# Nanobody swaps against a Diaphorina citri Gem-associated protein

A helical phenylalanine, touched by both CDR1 and CDR2 of the starting nanobody, marked the binding site on Gem-associated protein 7-like isoform X2 from Diaphorina citri. Beside it ran a strand of mixed hydrophobic and acidic residues. All structures and binding outcomes here were computed predictions, and none was measured in an assay.

Target sequence: MDVDRTSSRSDEEIAAEMREKFLKTMSSLSGQPCTINMFERTVVTAEFQGTNSDLTEFYVRNLKTPIGTFHEHALLRVDDIVDIEI

Starting nanobody: QVQLVESGGGLVQPGRSLRLSCAASGYDIFLRRMAWYRQAPGKQRELVASILLLNRTNYADSVKGRFTISRDNGKNTVYLQMNSLKPEDTAVYYCNVRGLEYWGQGTQVTVSS

A model of the two together, with the target as the first chain:
């Protein structure tokens, strides 16, 4: 019997599933350089290190900016991030 | 390689609904900005809706409140739920991801009495 749980699931359940998959995905990429596309057409590269519990801040290493600035450690606001390319 | 296939278009009367699907293959698009665009005859392709990292969404003013973009992680698929369709929504609808050089065939949506 195939119950249509997608149409009946609460917003909280959907958000929790998304958070879990995101954390698992980012853990598998820890230490690998990623391209992070940010708003205002800003593209940076960095290695994901971690995030706070509500997924609003990403801790990264070896951040390189388009102007050539380098930061060994940086904190990115998730609200400024469009997507991540790997 | 990323490959995106649109489906779900059709001919419908004004006020009705359609759901478009964009099936992706080649890699997991979960982290990527996905977007729906549309192009009516004689007009430029325009952005309709986008879904960003952590499922944050944006919509063109002309579709806010009527269209909903969503993502199904298990199927690697993006949807566009189109409610309260108007003749002005008539267009070929395309799905895209940042960096993809080619547009697919799209899916035709025709809203006509």
């Amino acid at each position: 019997m195939d119950v249509d749980r997608t149409s009946s699931r609460s917003d909280e359940e959907i958000a929790a599933e998304m958070r879990e998959k995101f954390l698992k995905t980012m853990s598998s990429l820890s230490g690998q350089p990623c391209t992070i596309n940010m708003f205002e057409r800003t593209v940076v590269t960095a290695e994901f290190q971690g995030t706070n519990s509500d997924l609003t801040e990403f801790y990264v290493r070896n951040l390189k900016t388009p102007i050539g600035t380098f930061h060994e450690h940086a904190l990115l606001r998730v609200d400024d991030i469009v997507d991540i390319e790997i | 390689q990323v490959q995106l296939v649109e489906s779900g278009g059709g001919l419908v009367q004004p006020g009705r609904s359609l759901r478009l699907s964009c099936a992706a293959s080649g890699y997991d698009i979960f982290l990527r900005r996905m977007a729906w665009y549309r192009q009516a005859p004689g007009k430029q392709r325009e952005l309709v809706a986008s879904i960003l990292l952590l499922n944050r969404t944006n919509y063109a003013d002309s579709v806010k409140g009527r269209f909903t973009i969503s993502r199904d992680n298990g199927k690697n698929t993006v949807y566009l739920q189109m409610n309260s369709l108007k003749p002005e929504d008539t267009a070929v609808y395309y799905c895209n991801v940042r960096g993809l050089e080619y547009w697919g065939q799209g899916t035709q949506v025709t809203v006509s009495s």

Numbering runs sequentially along each chain, not by an antibody scheme. Each round modified the incumbent, the best design so far.

## Round 1: L52W/R98L

The binder's Leu52, in CDR2, rested on target Phe39, while its Arg98, in CDR3, touched target Asn37 and formed a salt bridge with Asp83. Replacing both was expected to reduce affinity, so the starting design stayed. The pose shifted, bringing Trp52 onto target Val78 and Ile81 and Leu98 onto Phe39. Either the added bulk or the lost charge may have been responsible.

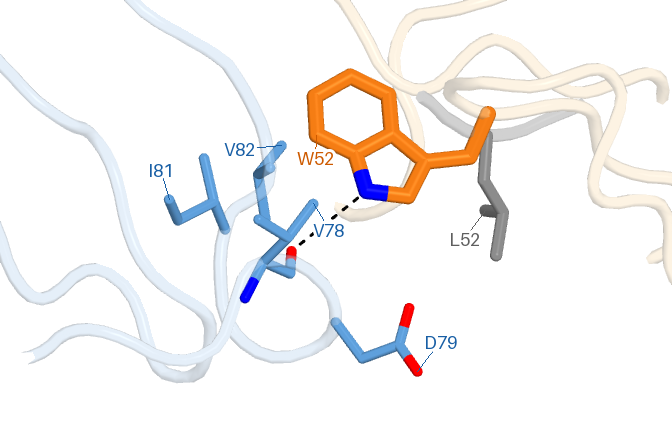
L52W near target Val78 and Ile81, with the old binder laid onto the new pose, the old side chain gray, the new one orange and target residues blue. Dashes in these pictures mark polar contacts in a single prediction; only those that persist from model to model count as bonds in the text.

## Round 2: L53F/R98F

Leu53 in CDR2 sat among target Phe22, Phe58, Ile81 and Ile84, hydrogen-bonding backbone to backbone with Val82. It and the salt-bridging Arg98 both became phenylalanine. Predicted affinity fell, and the pair was dropped. Phe53 kept the backbone bond but left target Phe22, and Phe98 could not pair with Asp83; either loss could have mattered.

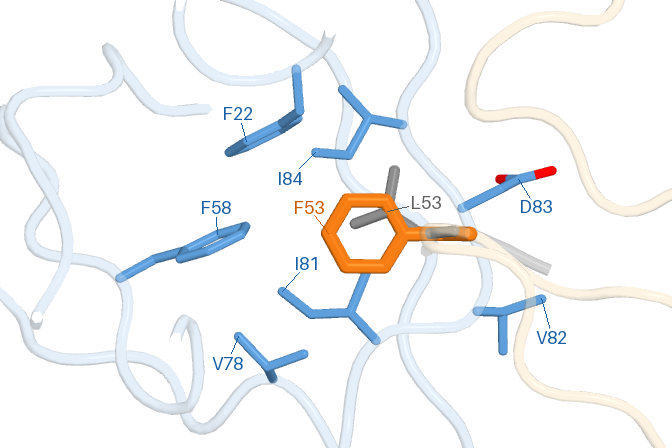
L53F among target Phe22, Phe58, Val82 and Ile84.

## Round 3: R32Q/R56H

Arg32 in CDR1 formed salt bridges with target Asp83 and Glu85, and Arg56 in CDR2 hydrogen-bonded to the backbone of target Ile81. These swaps were expected to reduce affinity sharply and were discarded. Gln32 reached the target's Ile84 backbone, while His56 only grazed Val78 and Asp79. The shorter, largely neutral side chains probably held the acidic strand less well.

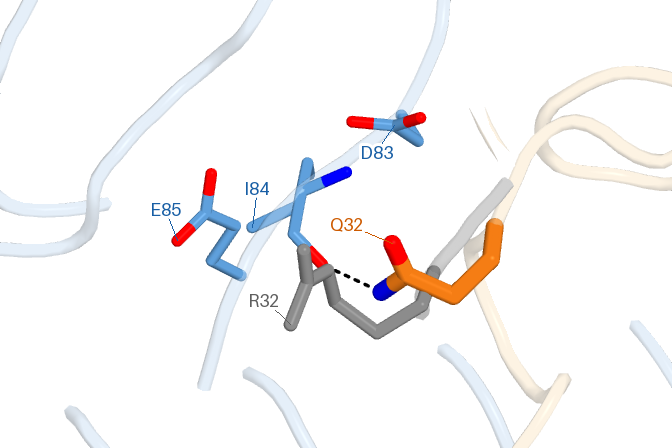
R32Q beside target Asp83, Ile84 and Glu85.

## Round 4: N55Y

Asn55 in CDR2 just brushed target Met18. Tyrosine was expected to leave affinity about the same, and the incumbent stood. The ring lay against Ile14 and Met18 on the target's helix, but this extra contact apparently added little.

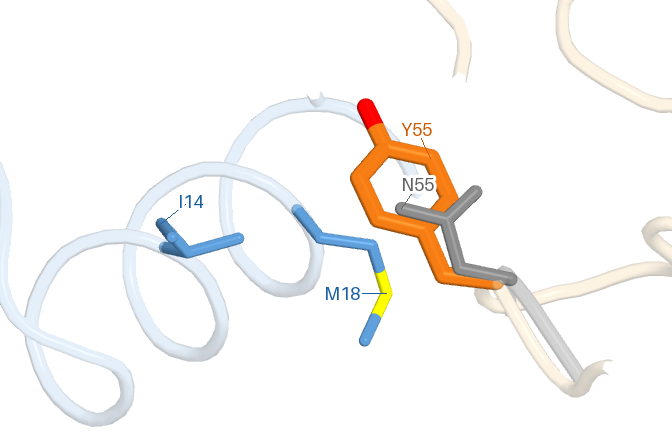
N55Y beside target Ile14 and Met18.

## Round 5: L53G

This swap removed the binder side chain nestled among target Phe22, Phe58, Ile81 and Ile84. A large reduction in affinity was expected, so leucine stayed. The variant could not be placed reliably on the target. Glycine offers no side-chain packing, and its flexibility may have loosened the backbone that bonded to target Val82.

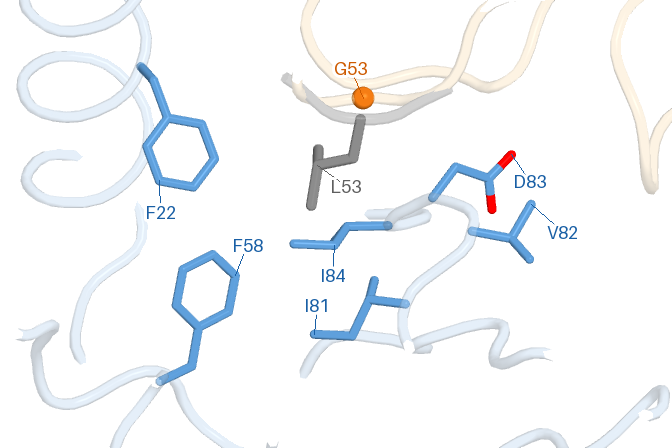
L53G laid onto the earlier design's pose, near target Phe22, Phe58, Val82 and Ile84.

## Round 6: D28E/L53A

Asp28 in CDR1 had no lasting target contact, whereas binder Leu53 occupied the patch around target Phe22 and Phe58. Expected affinity hardly moved, and neither swap was kept. Glu28 remained unengaged, Ala53 preserved the bond to target Val82, and binder Phe30 and Leu54 rearranged their packing. Set against glycine, this suggested that backbone shape mattered more at position 53 than leucine's full bulk.

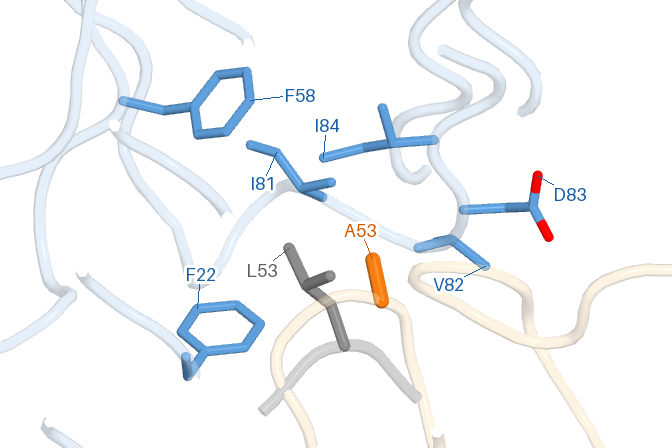
L53A with target Phe22, Phe58, Val82, Asp83 and Ile84.

## Round 7: R33E

Arg33 in CDR1 lay against target Val82 and Asp83, its backbone hydrogen-bonded to Asp83. Reversing its charge was expected to enhance affinity, and the variant became the incumbent. Glu33 kept the same contacts while placing a negative charge near that aspartate, so the contacts did not explain the gain.

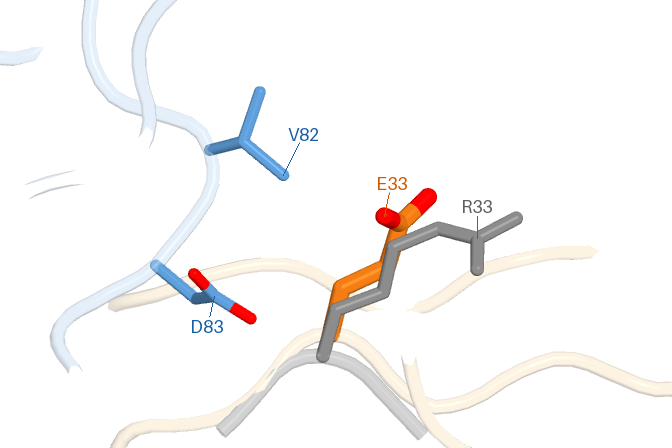
R33E beside target Val82 and Asp83.

## Round 8: E33R/N55D

Binder Glu33, against target Val82 and Asp83, reverted to arginine, while binder Asn55, skimming target Met18, became aspartate. No clear change in affinity was predicted, so the Glu33 design remained. Both positions touched the same residues as before. Asp55 may have offset the reversal, or the preference for glutamate may have been modest.

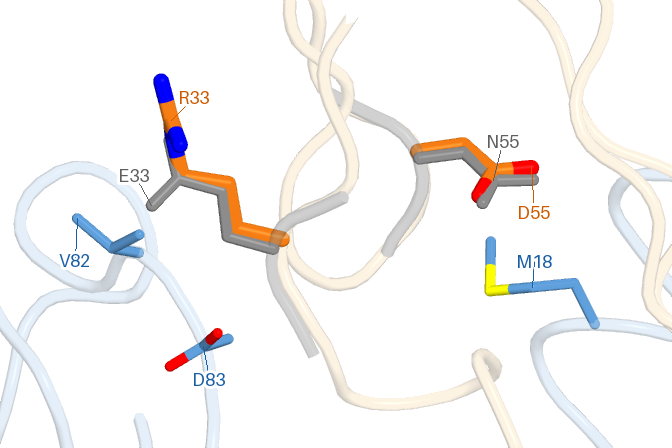
E33R/N55D with target Met18, Val82 and Asp83.

## Round 9: L54P/R56I

Leu54 in CDR2 fitted against target Met18, Phe22, Leu55 and Phe58, and binder Arg56 now bonded to the backbone of target Val78 and Ile81. The pair was expected to reduce affinity greatly and was set aside. No dependable pose emerged. Proline may have distorted the loop, and isoleucine's side chain could not supply arginine's hydrogen bonds.

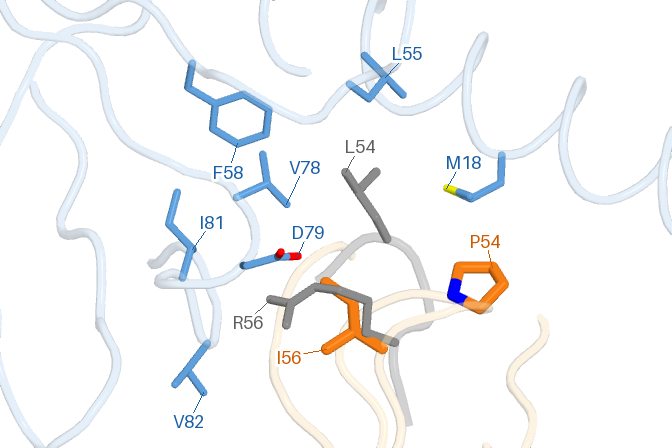
L54P/R56I laid onto the earlier design's pose, near target Met18, Leu55, Phe58, Val78 and Ile81.

## Round 10: L31D/L52F

Leu31 in CDR1 contacted target Phe22, Met26, Ile84 and Ile86 and paired its backbone with Ile84, while binder Leu52 touched target Val82. Predicted affinity dropped steeply, leaving the incumbent in place. The binding geometry became uncertain. A charge in that hydrophobic patch was a plausible cause, though the larger Phe52 could have contributed.

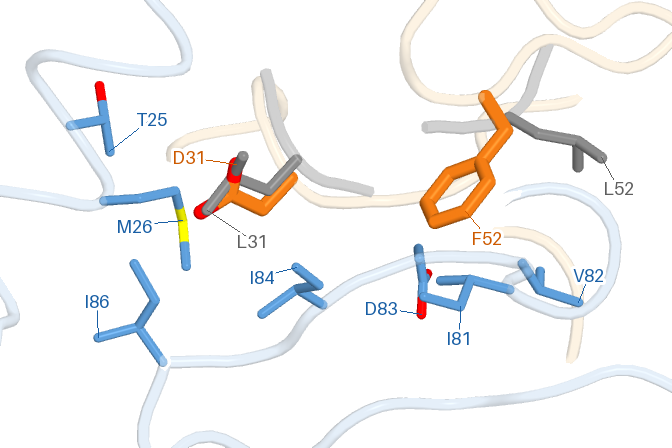
L31D/L52F laid onto the earlier design's pose, near target Met26, Val82, Ile84 and Ile86.

## Round 11: N58R/R98G

Asn58 in CDR2 had no regular partner, and binder Arg98 by now touched only target Asn37. Together the swaps were expected to enhance affinity, and both were carried forward. Arg58 lightly met target Phe39, and Gly98 scarcely reached Asp83. Such faint contacts did not explain the improvement or show which swap produced it.

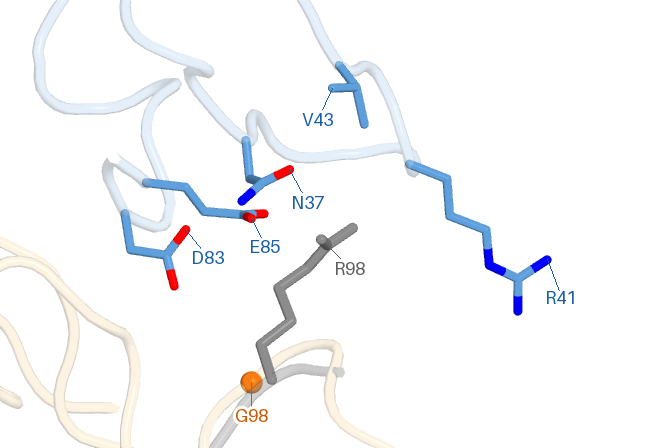
R98G near target Asn37, Arg41, Asp83 and Glu85.

## Round 12: N55Y/L100D

Binder Asn55 now rested on target Met18, while Leu100 in CDR3 made no consistent contact. This combination was expected to enhance affinity and took over as the incumbent. Tyr55 covered target Ile14 and Met18, and Asp100 formed a salt bridge with target Arg41, although binder Glu101 came near the like-charged target Glu85. Tyrosine alone had been neutral in an earlier design, which hinted at a role for the salt bridge without isolating it.

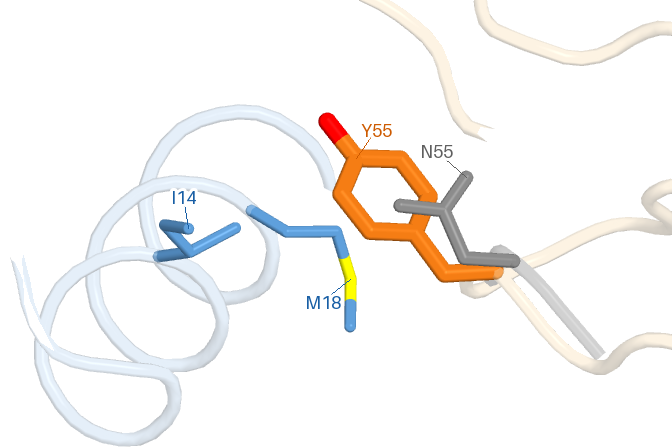
N55Y with target Ile14 and Met18.

## Round 13: F30A/Y55L

Phe30 in CDR1 lay across target Met18, Lys21 and Phe22, and binder Tyr55 met Ile14 and Met18 on the same helix. Replacing both rings was expected to reduce affinity substantially, so they stayed. Leu55 kept the tyrosine's partners, but Ala30 lost steady contact with the target, making position 30 the likelier source of the loss.

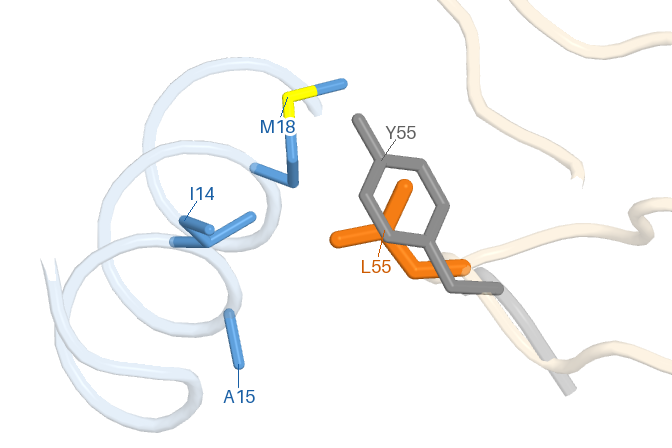
Y55L beside target Ile14, Ala15 and Met18.

## Round 14: E33K/L53K

Lysines replaced binder Glu33, next to target Val82 and Asp83, and binder Leu53, against target Phe22, Phe58 and Ile84. Affinity was predicted to be far lower, and the variant was rejected. It had no trustworthy pose. Burying a charge at position 53 was probably costly, although Lys33 was not tested separately.

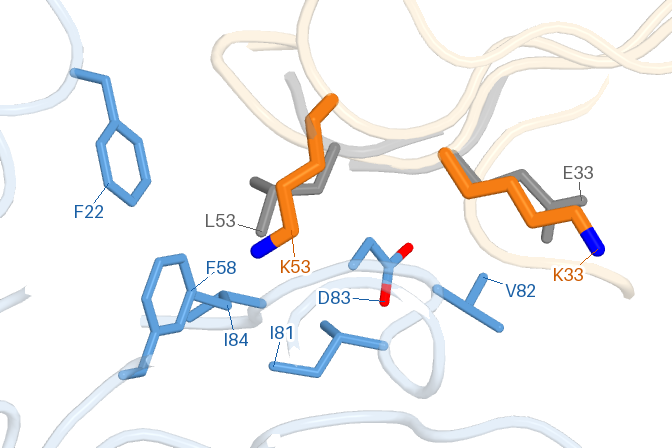
E33K/L53K laid onto the earlier design's pose, near target Phe22, Phe58, Asp83 and Ile84.

## Round 15: R56D

Binder Arg56 leaned on target Val78 and hydrogen-bonded to the backbone of Val78 and Ile81. This lone swap was expected to reduce affinity severely, and arginine was retained. The variant's placement was unresolved. Aspartate is short and cannot donate hydrogen bonds to backbone carbonyls, and nearby target Asp79 may have repelled it.

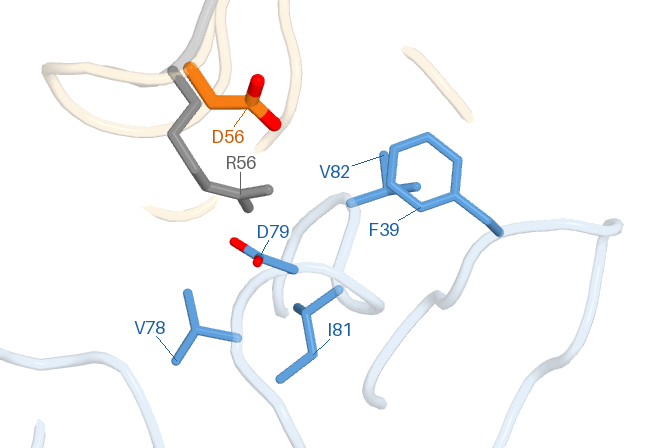
R56D laid onto the earlier design's pose, near target Val78, Asp79 and Ile81.

## Round 16: L54M

Binder Leu54 sat between target Met18, Phe22, Leu55 and Phe58. Methionine was expected to reduce affinity by a wide margin and was not adopted. Met54 kept those partners and added target Val78, and new contacts arose elsewhere, including a salt bridge from binder Arg56 to target Asp79. However, binder Leu31 lost target Met26, and binder Leu53 lost target Phe22. The longer side chain may have unsettled its neighbours' packing.

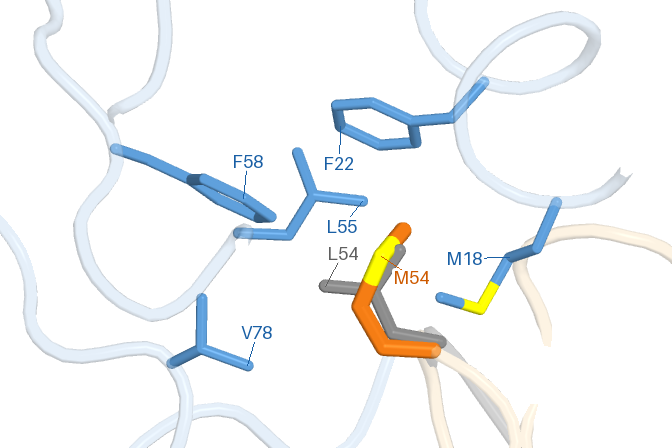
L54M among target Met18, Phe22, Leu55, Phe58 and Val78.

## Round 17: F30L/L31H

Binder Phe30 touched target Met18, Lys21 and Phe22, and its neighbour Leu31 touched target Phe22, Met26, Ile84 and Ile86. A steep reduction in affinity was expected, and the incumbent held. No convincing arrangement was found. Polar histidine probably suited the hydrophobic patch poorly, and leucine may have covered less of the helix than phenylalanine.

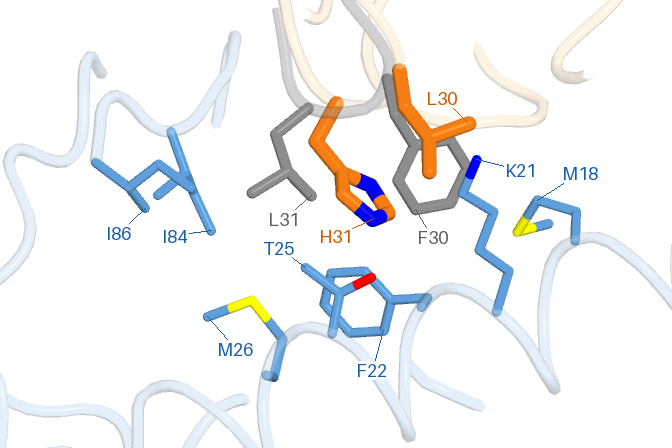
F30L/L31H laid onto the earlier design's pose, near target Met18, Phe22, Met26 and Ile84.

## Final design: R33E/N55Y/N58R/R98G/L100D

The design from round 12 was the best overall, with a confidently modelled interface. Together its swaps were expected to enhance affinity greatly over the start.

Final nanobody: QVQLVESGGGLVQPGRSLRLSCAASGYDIFLREMAWYRQAPGKQRELVASILLLYRTRYADSVKGRFTISRDNGKNTVYLQMNSLKPEDTAVYYCNVGGDEYWGQGTQVTVSS

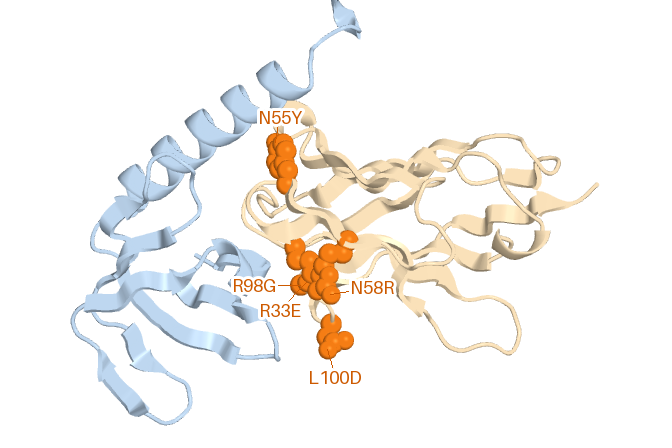
The whole final complex, with the target pale blue, the binder pale orange and side chains that differ from the start as orange spheres.

## What this target wanted from a binder

The predictions favored a hydrophobic core around target Phe22, built from an aromatic Phe30 and leucines at binder positions 31, 53 and 54. Positions 31 and 53 also paired their backbones with target Ile84 and Val82. Position 53 tolerated alanine alongside D28E, whereas position 54 did not accept even methionine.

Around that core, they favored long hydrogen-bond donors: binder Arg56 for the backbone of target Val78 and Ile81 and, less certainly, binder Arg32 for target Asp83 and Glu85. The predicted gains came outside the core, from binder Glu33, from Arg58 with Gly98, and from Tyr55 on the target's helix with Asp100 facing target Arg41.

The predictions argued directly against glycine at binder position 53, methionine at 54 and aspartate at 56. On the weaker evidence of paired swaps, they also disfavored smaller residues at 30, polar or charged ones at 31, large aromatics at 52, lysine or phenylalanine at 53, and proline at 54. Extra contacts alone did not reliably enhance predicted affinity.